Nanobody edits against ribosomal protein bL9

Target, large ribosomal subunit protein bL9 from Candidatus Omnitrophota (possibly one domain of it): MKIILVKDVEKLGSTGDELEVKDGYARNYLIPKKIAVQSTEGALRMLEKRRRGEERKAKKLKQEHEQLAEKIKATSCTISMEVGEEDRLFGSVTSEMIAESLCAEGVEIDKKKIILEEPIKALGVYNVEIRLHPEVKTQARIWVVKK

Starting nanobody (VHH): QVQLQESGGGLVQAGGSLRLSCAASGSIFSFNVAGWYRQAPGKEREFVAGIDGNDFGIYADSVKGRFTISRDNAKNTVYLQMNSLKPEDTAVYYCAVLNLENYGAFPFHSEYYDYWGQGTQVTVSS

Backbone model:
């Protein structure tokens, strides 16, 4: 019986592979467990259409993140902080404060996407990494100024 | 290697205006921060204004509303328009550039600026 895998199976194949297997294995295990479907002309066309649709959706999503990344790169914002001696902050600037500042400029970003290795403790200008997607990274320009 | 040259300083009466220019020998203003600092006799160098690659300007409180920083990337030039000048604005004005080459924090502090100009004298008489 010819089948198409809908899941990766160790030592058998990967999702989308068309394989010939014994009828009993297909009918009593692979198909009932939804690991495979019978390879028919209709099934192949349906799976190819689904695969193309998923590829278009993934490509569109990545493009949307890339557009947002360009908007973020073009954005600069200000965070005003009280300072002590030598321009050191009485507190620190956190990723939450950066997310709030970006929101005020029209950019809504989850603070968890902001990569801040250590809190900002001094006045200055900073390039802060934002990871929107595993393949899409950008940076925002943050001015930390005296209140 | 980058060189900065300030111009536009001089003597002006209180209430007058001057426009300072800072020309760079290279295309460094696109993603860099440029700043104006000033130093009066017997005082420490102090921040006046800064601008980034997105034309976002920041000003010291003492100059807000009177000074405007701008840039022209085609000319590799940063400007400081100084209006309503006061005798306390008398100082040598320096242009400086900070090159933000990596991710992370560069404190907004004069010692971290990579390039400095020679300065231009501004004198405001009463």
């Amino acid at each position: 019986m010819k089948i198409i895998l809908v899941k990766d199976v160790e030592k058998l194949g990967s999702t989308g592979d068309e394989l010939e297997v014994k009828d009993g294995y297909a009918r009593n295990y692979l198909i009932p467990k939804k690991i495979a479907v019978q390879s028919t002309e209709g099934a192949l066309r349906m799976l190819e259409k689904r695969r193309r649709g998923e590829e278009r959706k993934a490509k569109k999503l990545k493009q949307e993140h890339e557009q947002l990344a360009e908007k973020i790169k073009a954005t600069s914002c200000t965070i005003s902080m009280e300072v002590g001696e030598e321009d050191r902050l009485f507190g620190s600037v956190t990723s939450e404060m950066i997310a709030e500042s970006l929101c005020a400029e029209g950019v809504e970003i989850d603070k968890k996407k902001i990569i801040l290795e250590e809190p900002i403790k001094a006045l200055g200008v900073y390039n802060v990494e934002i990871r929107l997607h595993p393949e899409v990274k950008t940076q925002a320009r943050i001015w930390v100024v005296k209140k | 290697q980058v060189q900065l040259q300030e111009s536009g300083g001089g003597l002006v009466q209180a209430g007058g205006s001057l426009r300072l220019s800072c020309a760079a020998s290279g295309s460094i203003f696109s993603f860099n921060v440029a700043g104006w600092y000033r130093q009066a006799p017997g005082k420490e160098r102090e921040f006046v204004a800064g601008i980034d690659g997105n034309d976002f300007g920041i000003y010291a409180d003492s100059v807000k509303g009177r000074f405007t920083i701008s840039r022209d990337n085609a000319k590799n030039t940063v400007y400081l328009q100084m209006n309503s000048l006061k005798p306390e604005d008398t100082a040598v004005y320096y242009c400086a550039v900070l090159n933000l080459e990596n991710y992370g924090a560069f404190p907004f502090h004069s010692e971290y600026y990579d390039y400095w100009g020679q300065g231009t004298q501004v004198t405001v008489s009463s």

The site lies mostly on the target's strands, around Ser76 to Thr78, Gly124 to Asn127, Arg141, Trp143 and Val145, with helical Lys73 and Ala74 alongside. Numbering is sequential along each chain and follows no antibody scheme. Every structure here is computed, and every effect on binding is a judgment of the modelled interface, with nothing measured. Each round edits the current lead, initially the starting nanobody.

Round 1. F31Q changes a CDR1 phenylalanine that has no steady contact with the target. Predicted affinity is similar to that of the current lead, which stays in place. Gln31 only grazes target Arg141. Trading an aromatic ring for a polar amide with so little effect suggests that this position lies at the margin of the interface.

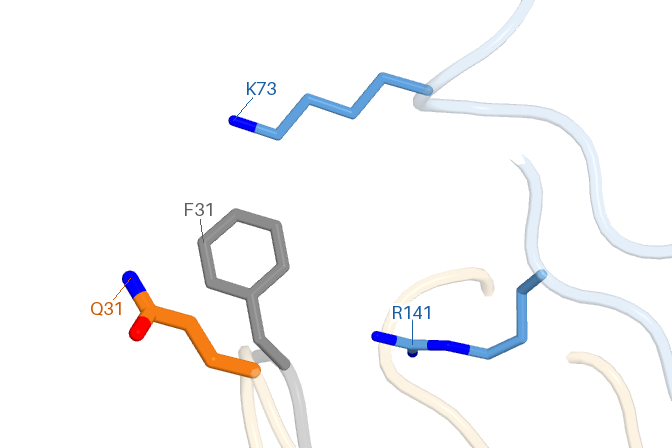
F31Q near target Lys73 and Arg141, with the old side chain gray, the new one orange and target residues blue. Throughout, dashed lines are the polar contacts of just the one model drawn; the text goes by what most predictions agree on, which may be fewer bonds.

Round 2. Y103E and F108Y change two CDR3 aromatics. Tyr103 rests against target Gln139 and Glu129, while Phe108 lies against target Leu123, Gly124 and Trp143 and shares a backbone hydrogen bond with Leu123. Computed affinity goes down, and the edits are dropped. The variant has no reliable pose to inspect. Glu103 might be repelled by target Glu129, or the new hydroxyl at 108 might suit its nonpolar neighbors poorly.

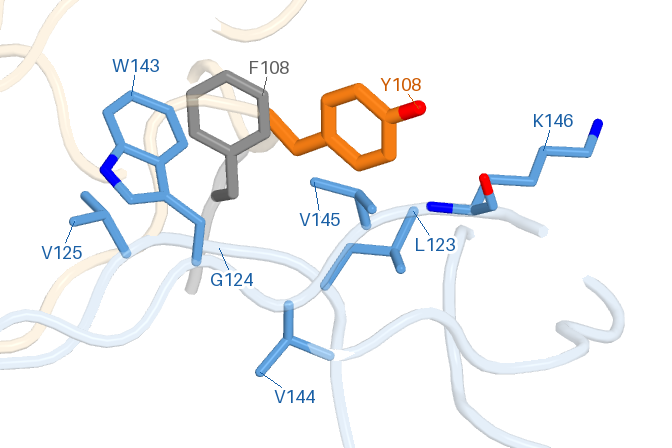
F108Y, overlaid on the earlier pose, beside target Leu123, Gly124 and Trp143.

Round 3. F56H, L100P and P107G come together. In CDR2, Phe56 covers target Ser76, Cys77, Thr78 and Trp143. In CDR3, Leu100 meets target Asn127, and Pro107 brushes target Leu123, Gly124 and Tyr126. With these edits, the binder is expected to bind less tightly, so the lead stands. The variant's placement is uncertain, and either the more polar ring at 56 or the altered CDR3 backbone could be responsible.

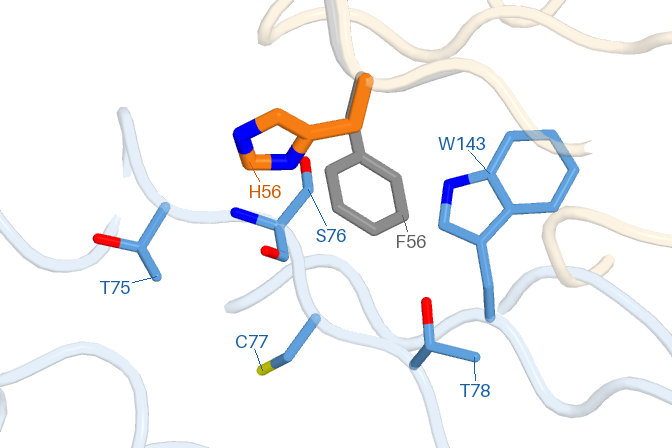
F56H, overlaid on the earlier pose, with target Ser76, Cys77, Thr78 and Trp143.

Round 4. The edits are V33T, Y103V and P107Q. Val33 in CDR1 sits against target Val125 and Trp143, Tyr103 meets target Glu129 and Gln139, and Pro107 makes light contact around target Gly124. Engagement with the target is predicted to fade, and nothing is kept. No dependable contacts emerge. Added polarity near a hydrophobic patch is one possible cost, and loss of the ring at 103 is another.

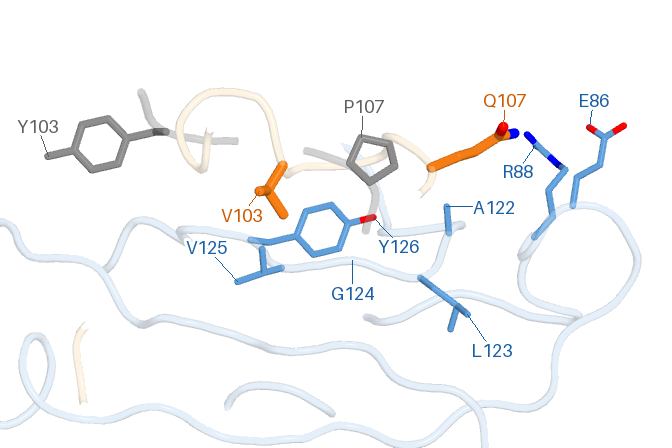
Y103V and P107Q, overlaid on the earlier pose, with target Glu86, Arg88 and Ala122 to Tyr126.

Round 5. F108T alone removes the CDR3 ring that lies against target Leu123, Gly124 and Trp143. The prediction is a looser binder than the current lead, so Phe108 stays. The model cannot place this variant with confidence. Threonine is short and polar, and probably cannot cover the nonpolar surface that phenylalanine reaches.

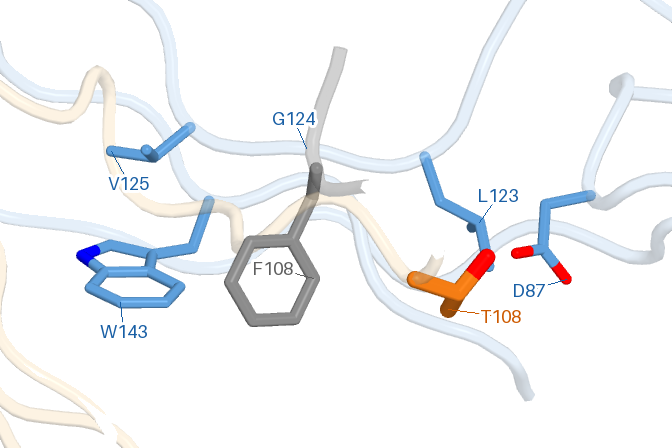
F108T, overlaid on the earlier pose, near target Leu123, Gly124 and Trp143.

Round 6. P107F puts a large aromatic where the CDR3 proline skims target Leu123, Gly124 and Tyr126. Modelled affinity is lower than the lead's, and the edit is dropped. The pose is unresolved, and the proline's faint contacts do little to explain the loss. Its ring restricts the backbone and may help shape the loop, or phenylalanine may simply be too bulky.

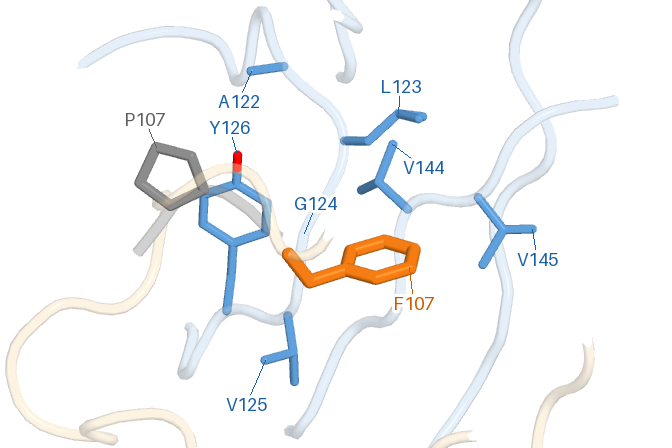
P107F, overlaid on the earlier pose, beside target Ala122 to Tyr126.

Round 7. I51V and N54D in CDR2 accompany Y103F in CDR3. Ile51 just reaches target Trp143, and Tyr103 meets target Glu129 and Gln139. Asn54 hydrogen-bonds to target Ser76 and to the backbone of Lys73 and Ala74. The affinity prediction moves down, leaving the lead unchanged. With no trustworthy pose, the cause stays open. One candidate is that aspartate, unlike asparagine, cannot donate side-chain hydrogen bonds to backbone carbonyls.

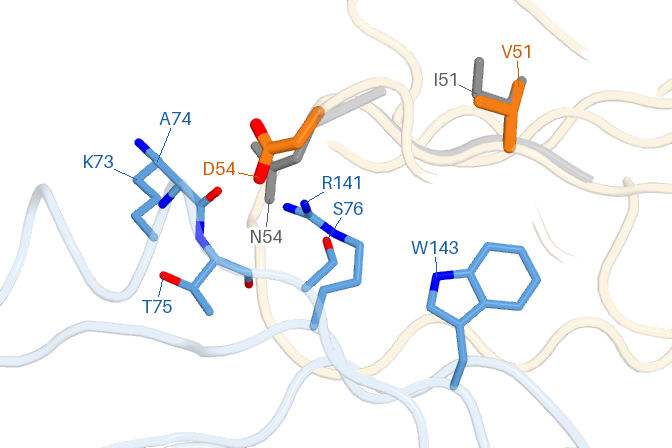
N54D and I51V, overlaid on the earlier pose, with target Lys73, Ala74, Ser76 and Trp143.

Round 8. G53P and G104R replace two glycines. Gly53 in CDR2 grazes target Arg141, and Gly104 in CDR3 pairs its backbone with that of target Asn127. The binder is expected to bind less tightly, and the variant is set aside. Its position on the target is unclear. Glycine allows backbone angles that other residues resist, proline especially, so either edit could strain its loop.

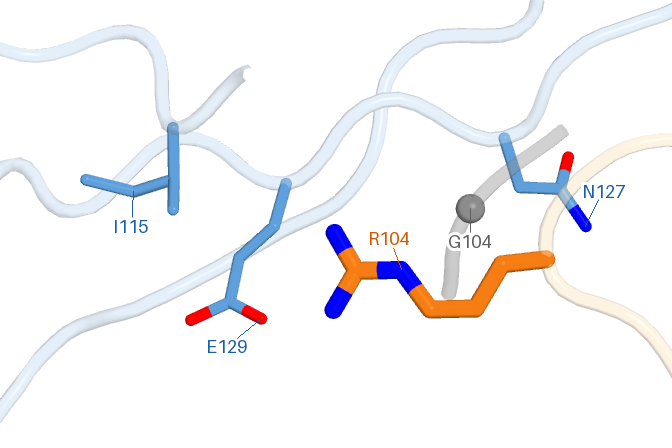
G104R with target Ile115, Asn127 and Glu129.

Round 9. L100M is paired with G104R. Both original CDR3 residues meet target Asn127, Leu100 through packing and Gly104 through a backbone hydrogen bond. Predicted engagement intensifies, and this variant becomes the current lead. Met100 lies against target Val125 and Arg141 and makes a backbone hydrogen bond to Asn127, while Arg104 only brushes target Val125 and Tyr126. Binder His109 gains packing and a hydrogen bond with target Asp87, and binder Phe56 loses target Cys77. Flexible methionine may fit this surface better than branched leucine, though neither edit is isolated. Arg104 is tolerated here, which casts suspicion on G53P in round 8.

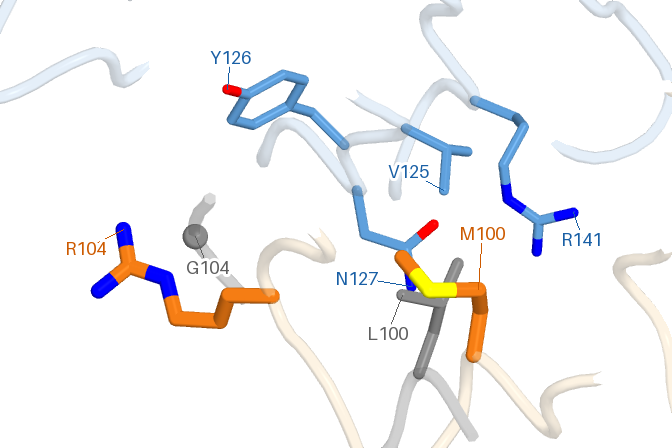
L100M and G104R with target Val125, Tyr126, Asn127 and Arg141.

Round 10. The edits are G50F and N54V in CDR2 and F106Y in CDR3. Gly50 has no steady target contact, Asn54 hydrogen-bonds to target Lys73, Ala74 and Ser76, and Phe106 skims target Gly124. The variant is modelled as a far looser binder and is discarded. It settles into no convincing pose. Valine cannot reproduce the amide's hydrogen bonds, and a ring at 50 may crowd its neighbors.

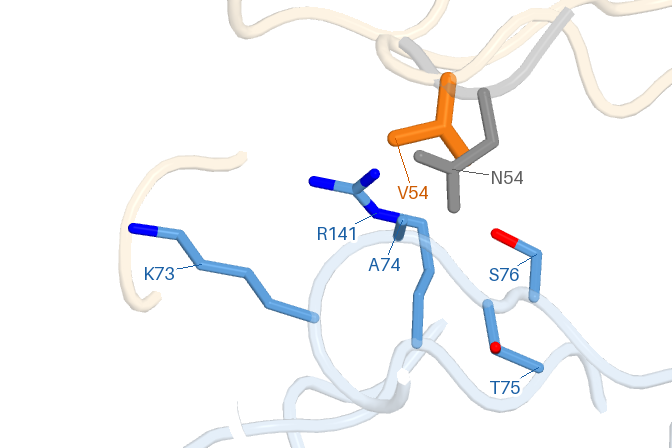
N54V beside target Lys73 to Ser76 and Arg141.

Round 11. I58V trims one carbon from a CDR2 side chain that, in the current lead, rests on target Trp143. Predicted affinity is higher, and the edit is carried forward. Val58 meets both Trp143 and Val145 of the target. Binder Asp52 regains packing with target Arg141 and binder Phe56 with target Cys77, although binder His109 loses its hydrogen bond to target Asp87. The smaller hydrophobic side chain probably lets CDR2 settle more closely against the strands.

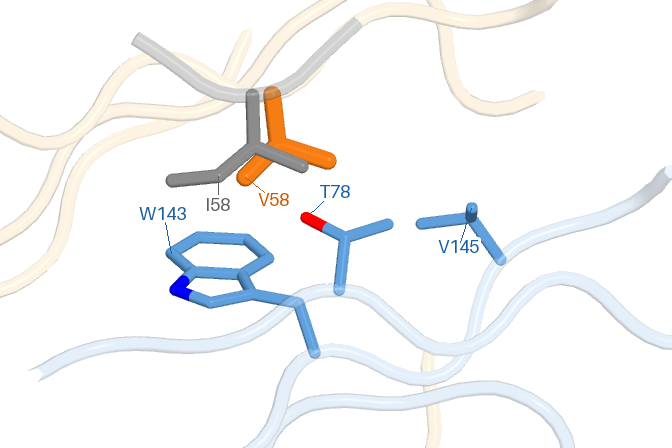
I58V with target Thr78, Trp143 and Val145.

Round 12. G53D, F106Y and D114N come together. Gly53 lightly touches target Arg141, Phe106 now has packing and a backbone hydrogen bond with target Val125, and Asp114 in CDR3 makes no steady contact. Computed affinity goes up, and all three edits enter the lead. Asp53 forms a salt bridge with target Arg141, Tyr106 only grazes target Leu123, Gly124 and Tyr126, and Asn114 finds no steady partner. Binder His109 recovers its hydrogen bond to target Asp87, while binder Met100 and Tyr103 each lose a backbone hydrogen bond to target Asn127. The new charge pair is a plausible source of the gain, but it is not tested alone.

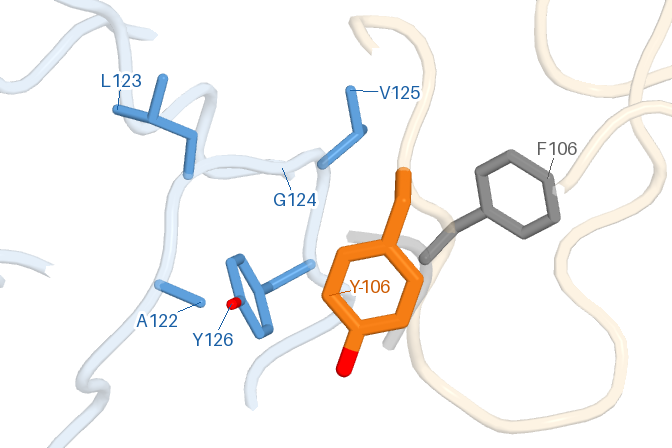
F106Y beside target Ala122 to Tyr126.

Round 13. D52I replaces a CDR2 aspartate that hydrogen-bonds to target Ser76 and Trp143, forms a salt bridge with Arg141, and packs against the latter two. The binder is expected to bind far less tightly, so Asp52 stays. No reliable arrangement is found for the variant. Isoleucine offers neither charge nor side-chain hydrogen bonds, and hydrophobic contact apparently cannot substitute for them, even beside a tryptophan.

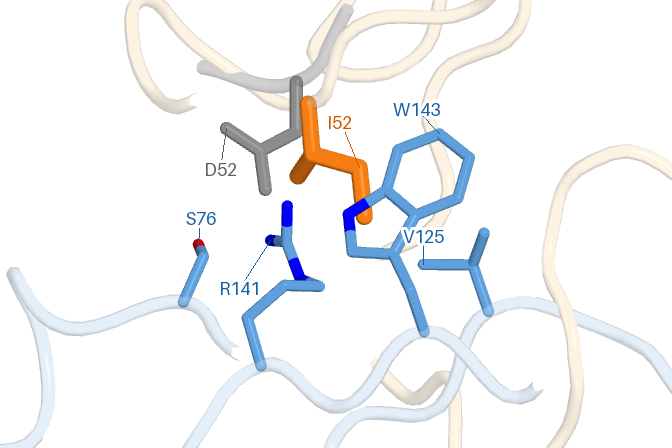
D52I, overlaid on the earlier pose, with target Ser76, Val125, Arg141 and Trp143.

Round 14. P107G, this time alone, removes a proline that now sits against target Gly124, Val125 and Trp143. Modelled engagement fades sharply, and the lead is retained. The new contacts cannot be read with confidence. Glycine likely gives up both packing surface and backbone restraint. Since phenylalanine also loses ground in round 6, proline's particular shape seems to matter.

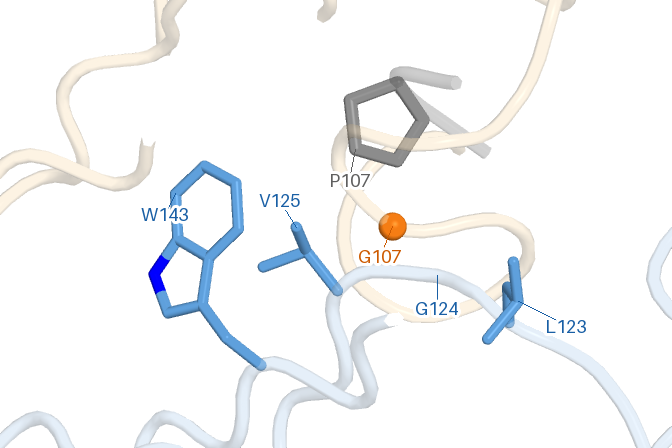
P107G, overlaid on the earlier pose, near target Gly124, Val125 and Trp143.

Round 15. N102G and A105G strip two CDR3 side chains. Asn102 has no steady target contact, and Ala105 pairs its backbone with that of target Val125. The binder is predicted to be neither tighter nor looser, and the edits are not adopted. Gly102 makes a backbone hydrogen bond to target Asn127, while Gly105 only brushes target Val125 and Tyr126. Binder Phe47 gains contact with target Val145, and binder Phe56 loses target Thr78. These gains and losses may roughly cancel.

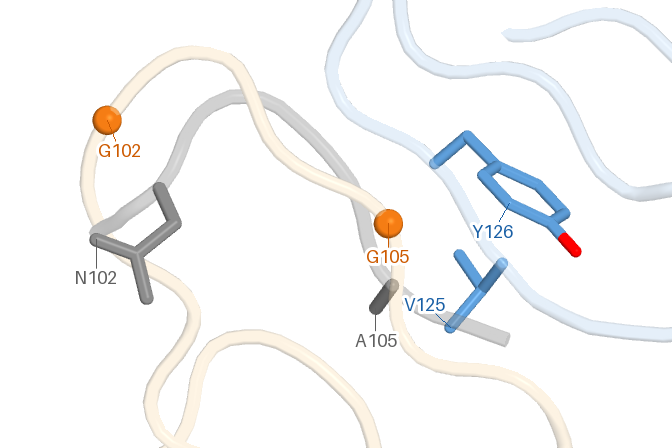
A105G and N102G near target Val125 and Tyr126, with the old binder overlaid on the new pose.

Round 16. D52H puts an imidazole ring in place of the carboxylate that links target Ser76, Arg141 and Trp143. Predicted affinity goes far down, and the edit is rejected. The modelled pose is too uncertain to interpret. Histidine can form hydrogen bonds, but it is larger and lacks the negative charge. Together with D52I, this suggests that the position needs a compact acidic side chain.

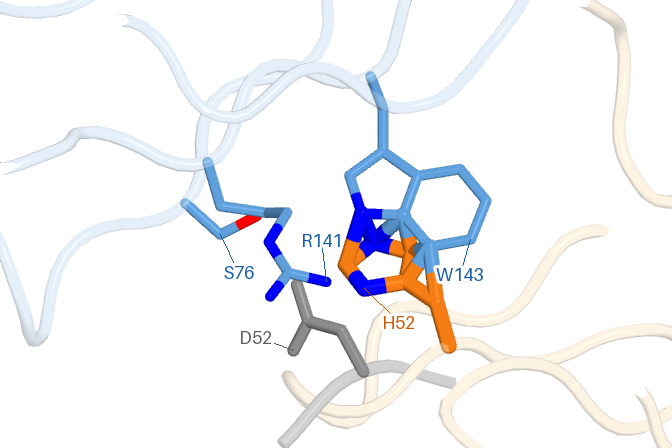
D52H with target Ser76, Arg141 and Trp143.

Round 17. F56S puts a small hydroxyl side chain in place of the CDR2 ring covering target Ser76, Cys77, Thr78 and Trp143. Computed affinity is far lower than the lead's, so Phe56 stays. Ser56 hydrogen-bonds to the backbone of target Ala74, and the pose shifts. Binder Glu44 gains a salt bridge to target Lys146, while binder Phe47 and Val58 pick up target Val145 and Ser76, respectively. Binder Asp52 loses its hold on target Trp143, and binder Asn54 its bond to target Ser76. The ring probably supplies packing and also keeps CDR2's polar groups aligned with their partners.

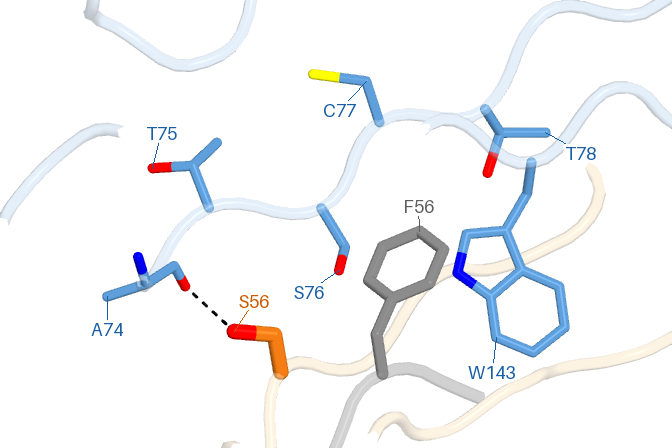
F56S with target Ala74 to Thr78 and Trp143.

The best design overall is the lead from round 12, carrying G53D, I58V, L100M, G104R, F106Y and D114N. It is predicted to bind far better than the starting nanobody, with moderate confidence in the modelled interface.

Final sequence: QVQLQESGGGLVQAGGSLRLSCAASGSIFSFNVAGWYRQAPGKEREFVAGIDDNDFGVYADSVKGRFTISRDNAKNTVYLQMNSLKPEDTAVYYCAVLNMENYRAYPFHSEYYNYWGQGTQVTVSS

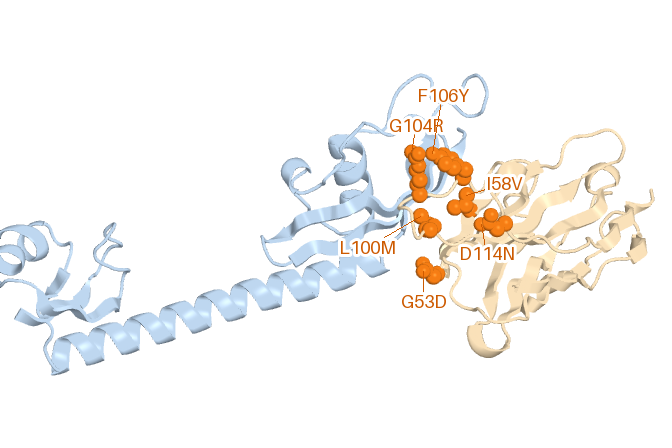
The final complex, with the target pale blue, the binder pale orange and side chains that differ from the start as orange spheres.

The predictions favor a binder that surrounds target Trp143 with nonpolar side chains, here Val33, Phe56, Val58, Pro107 and Phe108. Single edits support phenylalanine over a small polar residue at 56 and 108, proline at 107, and valine over isoleucine at 58.

Beside that patch, they favor a precise polar network in CDR2. Binder Asp52 has the clearest support, joining target Ser76, Arg141 and Trp143. A second aspartate at 53 facing target Arg141, and an amide at 54 facing the target's helix backbone, also look useful, though that evidence comes from combined edits. The same caution applies to flexible, hydrophobic Met100 in CDR3. In the final model, that loop also pairs the backbones of Tyr103 and Ala105 with target Asn127 and Val125, and reaches target Asp87 through His109.

The predictions argue against isoleucine or histidine at binder position 52, small polar replacements at 56 or 108, and glycine or a bulky ring at 107. Every variant altering Tyr103 also fares worse, although always alongside other edits. Binder positions 31, 102 and 105 appear more forgiving, accepting the edits tried with little predicted change.